# Side-chain replacements in a nanobody against a DUF3168 protein

The target is a DUF3168 domain-containing protein from Sphingomonas, possibly a single domain of it: MIEAKLTSLLRTVCPSVFPVNAPQGVKAPFVIYSRVSTTRLRDFDGPTGNAMPTFRVDVYALDFDLARSLASSIRKKLDGYSDDTLDDCQLVNEQDLSDLTNNVALTRINLEFKVSHKE

The starting binder is a 125-residue nanobody: QVQLQESGGGLVQAGGSLRLSCAASGRTSSITMMGWFRKAPGKEREFVAAIVLESGLTYYADSVKGRFAFSRDNAKNTVYLQMNSLKPEDTAVYYCVARLAAYAYSESEESYKYWGQGTQVTVSS

In silico complex, binder last:
Amino acid sequence: MIEAKLTSLLRTVCPSVFPVNAPQGVKAPFVIYSRVSTTRLRDFDGPTGNAMPTFRVDVYALDFDLARSLASSIRKKLDGYSDDTLDDCQLVNEQDLSDLTNNVALTRINLEFKVSHKE
Amino acid sequence: QVQLQESGGGLVQAGGSLRLSCAASGRTSSITMMGWFRKAPGKEREFVAAIVLESGLTYYADSVKGRFAFSRDNAKNTVYLQMNSLKPEDTAVYYCVARLAAYAYSESEESYKYWGQGTQVTVSS
Repeated sequence: MIEAKLTSLLRTVCPSVFPVNAPQGVKAPFVIYSRVSTTRLRDFDGPTGNAMPTFRVDVYALDFDLARSLASSIRKKLDGYSDDTLDDCQLVNEQDLSDLTNNVALTRINLEFKVSHKE
Repeated sequence: QVQLQESGGGLVQAGGSLRLSCAASGRTSSITMMGWFRKAPGKEREFVAAIVLESGLTYYADSVKGRFAFSRDNAKNTVYLQMNSLKPEDTAVYYCVARLAAYAYSESEESYKYWGQGTQVTVSS
């Protein structure tokens, strides 16, 4: 549910969005997302039904300017986002990286978002 | 309901340029990509180019890469295809297309829900 929402938002920026791993043969640019942790909130009465997963979002592109532009668009789309299903989405980290795939150097930009929602 | 209106087609000599425009109207908020397909006589419709409206990310068929440039206006209601270095092989009816965010990227015509009526581009030798 929350992953489907994240996929939908990311596809407004880049249509090649995949969980965890890119399929073989996918050409840049593409976006990979994965959940890296989840905090579930509790009180004296037990679970509150609120969860705060952290998602890693990686943008891959052959061109640095393109990767930066896509990362900027993702940041603008997601940072501070809320709706009926998603209470908040906070950018908590952004890092420029590089990667080598099949002897082709790709620019990789990692963004991390902490998402708050009711399960 | 989305309506797409093409303009800018015509007759041009080989090596020349044309600029196609497509204006979207109706329930446009659900559209994530707009693009162009073309149909030449005796050939199947083929993907030409597409643009992601929110980010400006562009895609091109190999046959037009480097010669065609896709862009959009700031309101994102109109997209443009600048066609340079035109060849007789580019002669076709060009259709503006639009799609929703429901699926991953695709160059398949079945992925595009809305189609314009088409505009003729003719490149003479």

Residues are numbered sequentially along each chain, without an antibody numbering scheme. The site centers on the target's Cys14–Ser16 loop, between a helix carrying Ser8 to Val13 and a strand carrying Val17 and Phe18. It also includes the target's Pro29 and a helical stretch from Leu66 to Lys77. The nanobody initially approaches mainly through CDR2.

All structures and binding effects here are model predictions, and experiments might show otherwise. Each design is compared with the template, meaning the best sequence up to that point.

## Design 1: L57S

The binder's Leu57, in CDR2, rests against the target's Cys14, Pro29, Leu66 and Leu70. The predicted effect of replacing it with serine is negative, and no reliable binding arrangement emerges. A small polar side chain probably leaves this hydrophobic patch uncovered. The starting sequence remains the template.

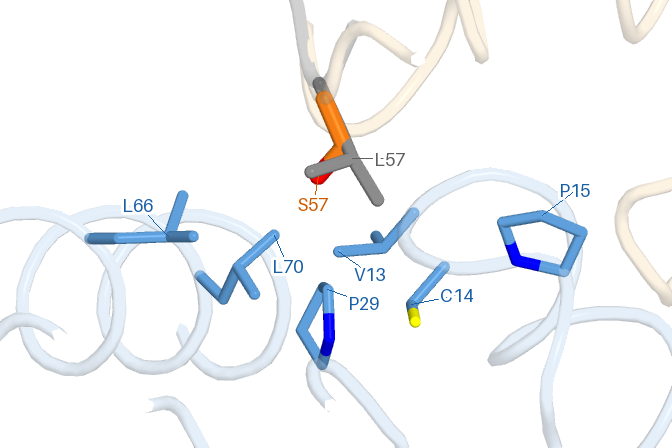
L57S is overlaid on the template's pose near the target's Cys14, Pro29, Leu66 and Leu70, with the old side chain gray, the new one orange and target residues blue. These views use one predicted model apiece and draw its polar contacts as dashes; the text goes by what most predictions agree on, which may be fewer bonds.

## Design 2: A102V and Y103S

Ala102 and Tyr103, in the binder's CDR3, only graze the target's Arg11. Together the replacements are predicted to be helpful, and this design becomes the template. The new residues still only brush Arg11, although the binder's Thr32 now meets the target's Thr12. These contacts do little to explain the gain, and neither replacement can be credited alone.

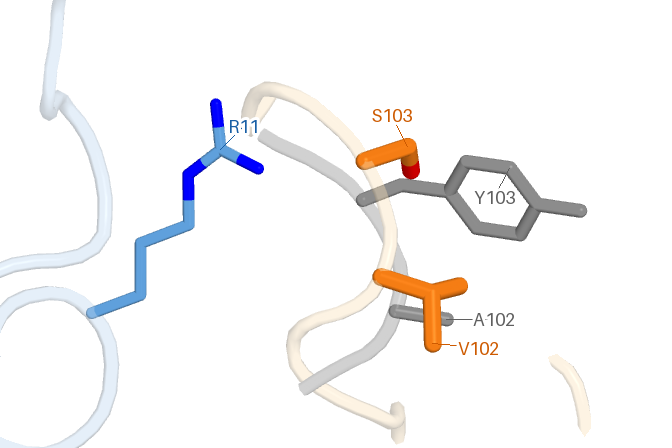
A102V and Y103S are shown beside the target's Arg11.

## Design 3: L53M

Leu53, in the binder's CDR2, has no lasting contact with the target. Methionine has a positive predicted effect and is carried forward.

It makes no stable contact either, but the interface shifts. The binder's Val102 now meets the target's Ser8 and Arg11, and its Ala104 reaches the target's Phe18. Meanwhile, binder residues Thr32 and Tyr105 release the target's Thr12 and Pro15, respectively. The benefit is presumably indirect, perhaps through how the loops settle.

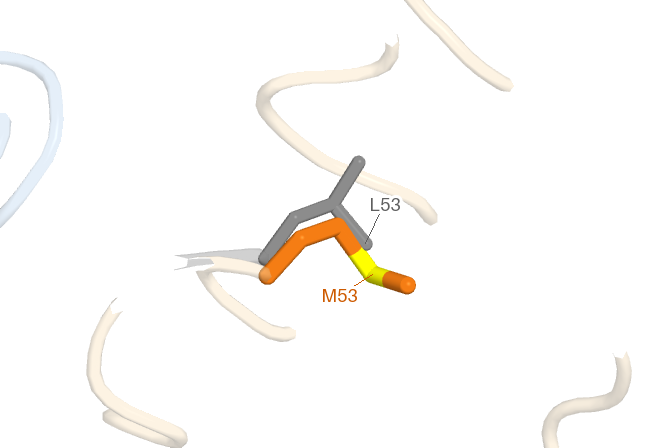
L53M is shown with no target residue near enough to draw.

## Design 4: L57G and Y59R

The binder's Leu57 covers the hydrophobic patch, while Tyr59, also in CDR2, lies against the target's Pro15. This pair is predicted to be very harmful, leaving no dependable model of the complex. Glycine removes a nonpolar side chain, and arginine trades a ring for a flexible, charged group. Either could be responsible.

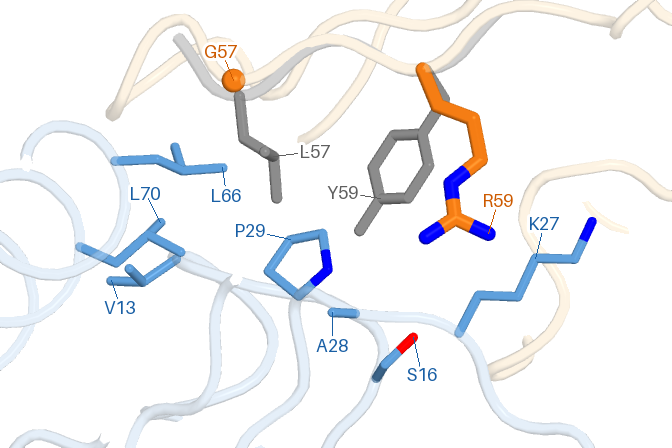
L57G and Y59R are overlaid on the template's pose near the target's Ser16, Pro29, Leu66 and Leu70.

## Design 5: E54S

In the template, the binder's Glu54 touches the target's Thr12 and forms a salt bridge with its Lys77. With serine, the predicted effect is strongly negative and the binder's placement becomes uncertain. Serine is shorter and uncharged, so loss of the salt bridge is a likely cause.

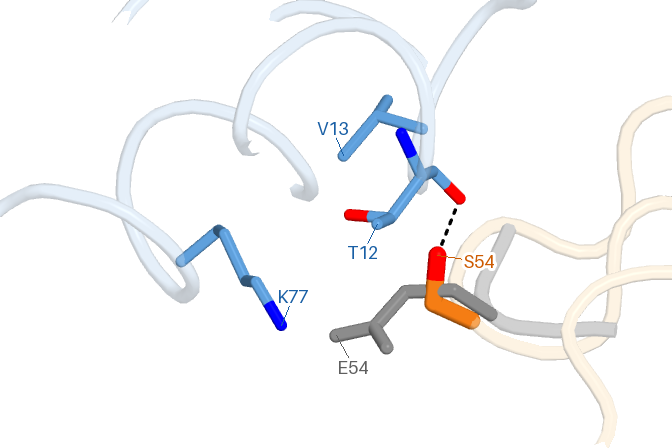
E54S is shown with the target's Thr12, Val13 and Lys77.

## Design 6: S55V

The binder's Ser55 sits against the target's Val13 and hydrogen-bonds to its backbone. Valine is predicted to be very harmful. It still touches Val13 but has no hydroxyl for the bond. Binder residues Val52, Leu57 and Ala104 also lose contact with the target's Val13, Leu70 and Phe18, respectively, suggesting that the branched side chain displaces the binder.

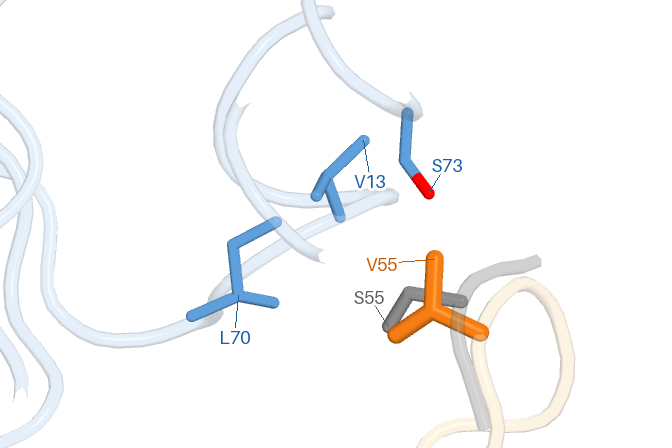
S55V is shown with the target's Val13, Leu70 and Ser73.

## Design 7: V102N

Val102 of the binder leans on the target's Ser8 and Arg11. The predicted effect of asparagine is negative. It holds no steady contact, and the binder's Ala104 leaves the target's Phe18, although binder Tyr105 regains target Pro15. A polar amide seems less suited than valine to the nonpolar portions of these helix residues.

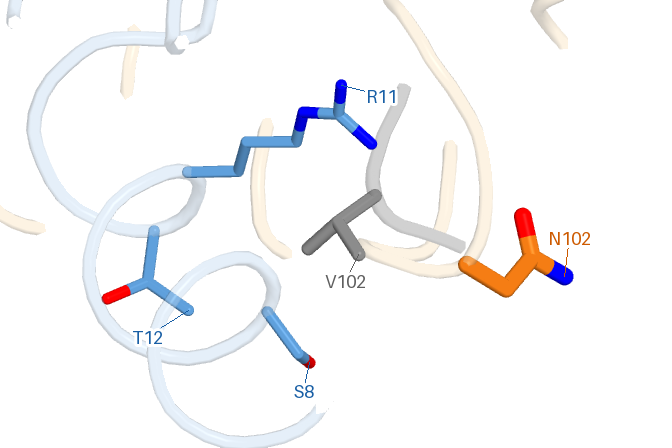
V102N is shown with the target's Ser8, Arg11 and Thr12.

## Design 8: Y59R and S103D

The binder's Tyr59 contacts the target's Pro15, while its Ser103 skims the target's Arg11 and Pro15. The combination has a strongly negative predicted effect and yields no trustworthy pose. Aromatic rings pack well against proline, so losing tyrosine may matter, but the new aspartate could also contribute.

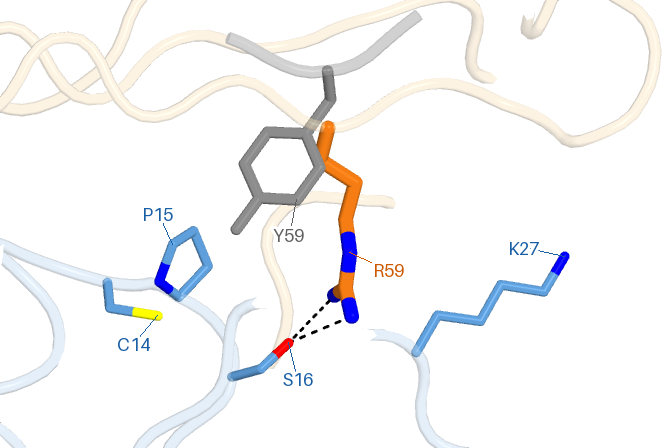
Y59R is shown with the target's Cys14, Pro15, Ser16 and Lys27.

## Design 9: L57Y

Tyrosine replaces the binder's Leu57 among the target's Cys14, Pro29, Leu66 and Leu70. The change is predicted to be very harmful, and the binder cannot be placed reliably. Since both smaller serine and larger tyrosine fare worse, the patch appears to favor leucine's size and aliphatic shape.

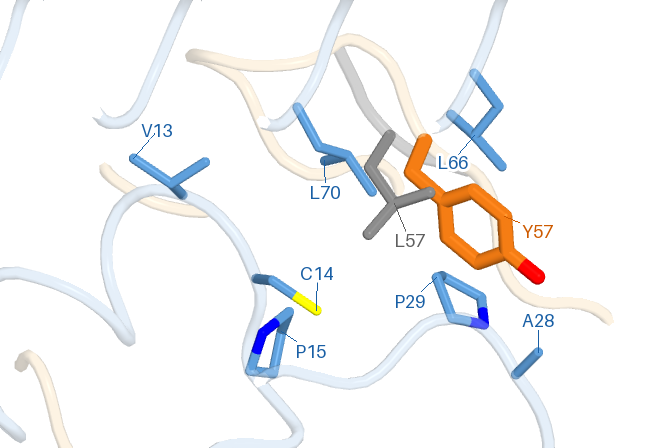
L57Y is shown with the target's Cys14, Pro29, Leu66 and Leu70.

## Design 10: Y59D and S103G

These replacements remove the binder's Tyr59 ring from the target's Pro15, along with the Ser103 side chain that lightly touches target Arg11 and Pro15. The predicted effect is strongly negative, with no well-defined complex. Aspartate probably covers proline poorly, and glycine may loosen CDR3; their effects cannot be separated.

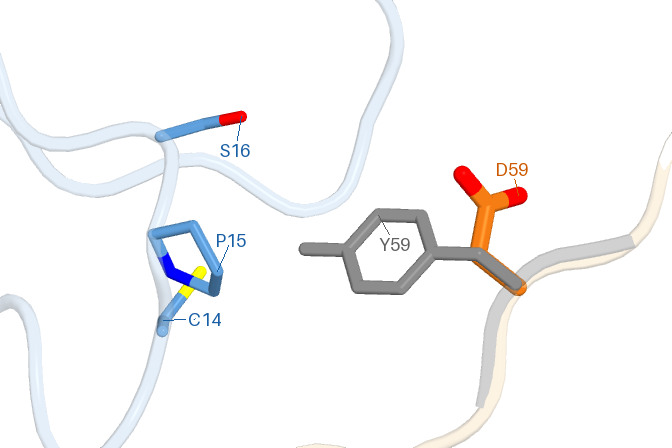
Y59D is overlaid on the template's pose near the target's Cys14, Pro15 and Ser16.

## Design 11: S55T

Threonine adds a methyl group to the binder's Ser55, which bonds to the backbone of the target's Val13. It is predicted to be harmful, though less so than valine.

The hydrogen bond and packing on Val13 survive, yet binder residues Val52 and Leu57 again lose the target's Val13 and Leu70, respectively. The comparison suggests that the hydroxyl is valuable and that branching crowds this position.

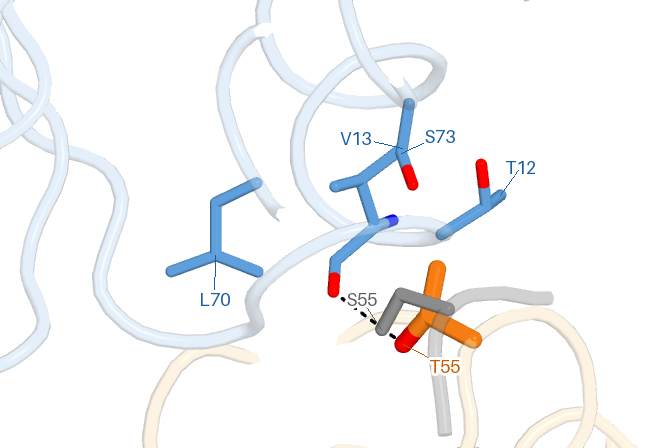
S55T is shown with the target's Thr12, Val13, Leu70 and Ser73.

## Design 12: L57F and Y59P

The binder's Leu57 on the hydrophobic patch and Tyr59 on the target's Pro15 change together. The predicted effect is strongly negative, and no convincing pose results. Phenylalanine may be too bulky, while proline removes an aromatic ring and constrains the backbone.

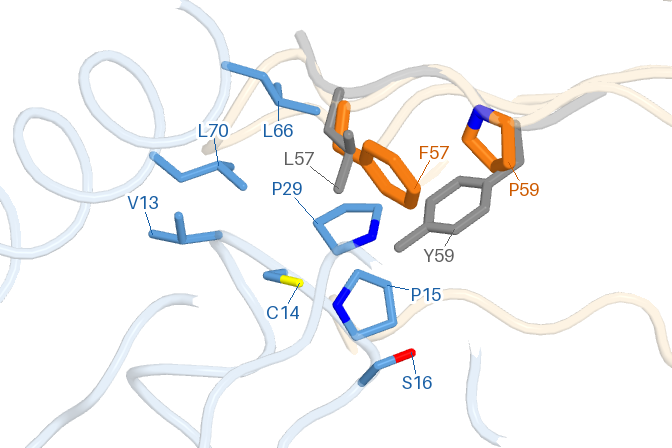
L57F and Y59P are overlaid on the template's pose near the target's Pro15, Pro29, Leu66 and Leu70.

## Design 13: A104I and S106V

In the binder's CDR3, Ala104 touches the target's Phe18, whereas Ser106 makes no consistent contact. The pair is predicted to be helpful and enters the template.

Ile104 now spans the target's Arg11 and Phe18, and Val106 settles against the target's Pro15. The binder's Glu54 also reaches the target's Val13. Broader nonpolar coverage is a plausible explanation, though each replacement's share is unknown.

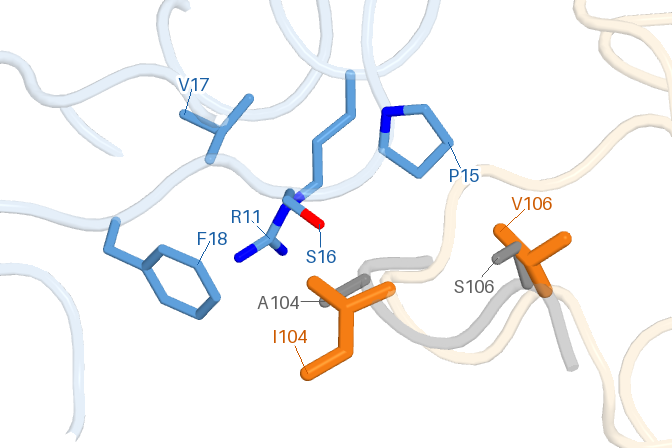
A104I and S106V are shown with the target's Arg11, Pro15 and Phe18.

## Design 14: R99G and I104L

Arg99, in the binder's CDR3, lies at the fringe of the target's Pro15, and Ile104 rests on the target's Arg11 and Phe18. Replacing both is predicted to be very harmful and leaves the binding geometry unresolved. Glycine might remove support for the loop, or leucine's different branching might fit poorly.

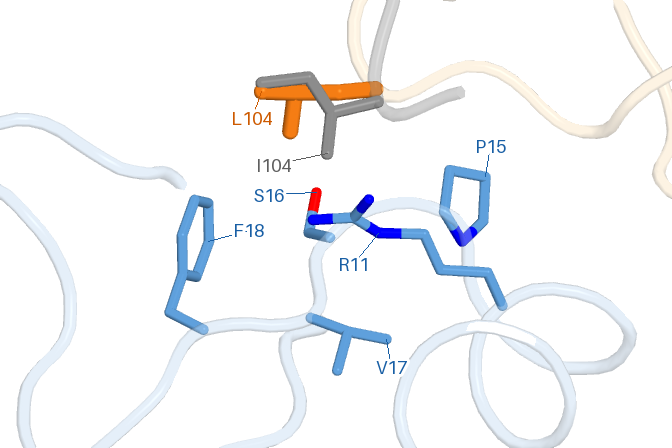
I104L is shown with the target's Arg11, Pro15 and Phe18.

## Design 15: L57F and S103R

The binder's Leu57 still occupies the hydrophobic patch, and Ser103 just brushes the target's Pro15. Here the predicted effect is strongly negative, without a credible pose. This agrees with the other aromatic replacements at 57, although arginine near the target's Arg11 may also be unfavorable.

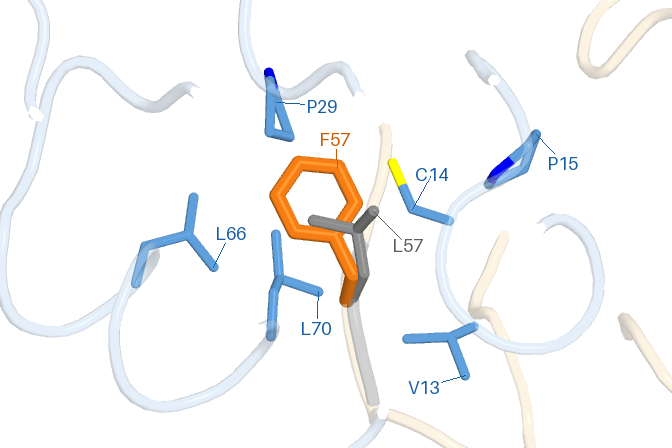
L57F is overlaid on the template's pose near the target's Cys14, Pro29, Leu66 and Leu70.

## Design 16: T32R and V102A

Thr32, in the binder's CDR1, grazes the target's Thr12, while Val102 contacts the target's Ser8, Arg11 and Thr12. These replacements are predicted to be very harmful, so the template stands.

Arg32 packs against Thr12 but brings positive charge near the target's Lys77, and Ala102 retains only Arg11. The binder's Ile104 shifts from the target's Phe18 toward Pro15. Repulsion and reduced packing may both contribute.

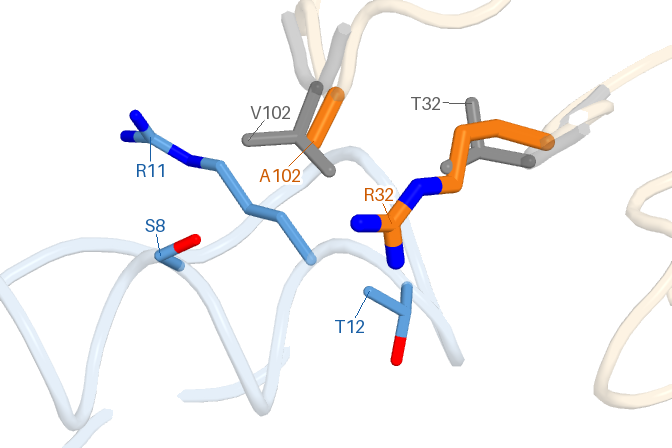
T32R and V102A are shown with the target's Ser8, Arg11 and Thr12.

## The resulting nanobody

Design 13 is the best overall, carrying L53M, A102V, Y103S, A104I and S106V. It is predicted to be far better than the starting binder, and its interface is modelled with confidence.

Its sequence is: QVQLQESGGGLVQAGGSLRLSCAASGRTSSITMMGWFRKAPGKEREFVAAIVMESGLTYYADSVKGRFAFSRDNAKNTVYLQMNSLKPEDTAVYYCVARLAVSIYVESEESYKYWGQGTQVTVSS

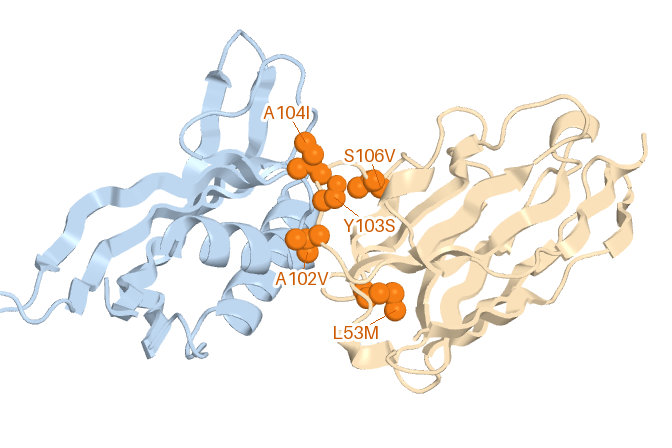
The final complex shows the target in pale blue and the binder in pale orange, with side chains that differ from the start as orange spheres.

## What this target favors

In the binder's CDR2, the predictions favor leucine at 57 for the target's hydrophobic patch, a small unbranched hydroxyl at 55 for the target's Val13 backbone, and glutamate at 54 opposite the target's Lys77. Methionine at 53 appears to help indirectly. Binder residues Met33, Val52 and Tyr59 surround the target's Pro15, and keeping the ring at 59 looks prudent, although it is never replaced alone.

In CDR3, the predictions favor branched nonpolar side chains: valine at 102 against the target's Ser8–Thr12 helix and, as a pair, isoleucine at 104 on target Arg11 and Phe18 with valine at 106 on target Pro15.

They disfavor small or aromatic residues at binder position 57, branching at 55, loss of the acid at 54 and a polar amide at 102. More tentatively, they argue against placing positive charge near the target's Lys77.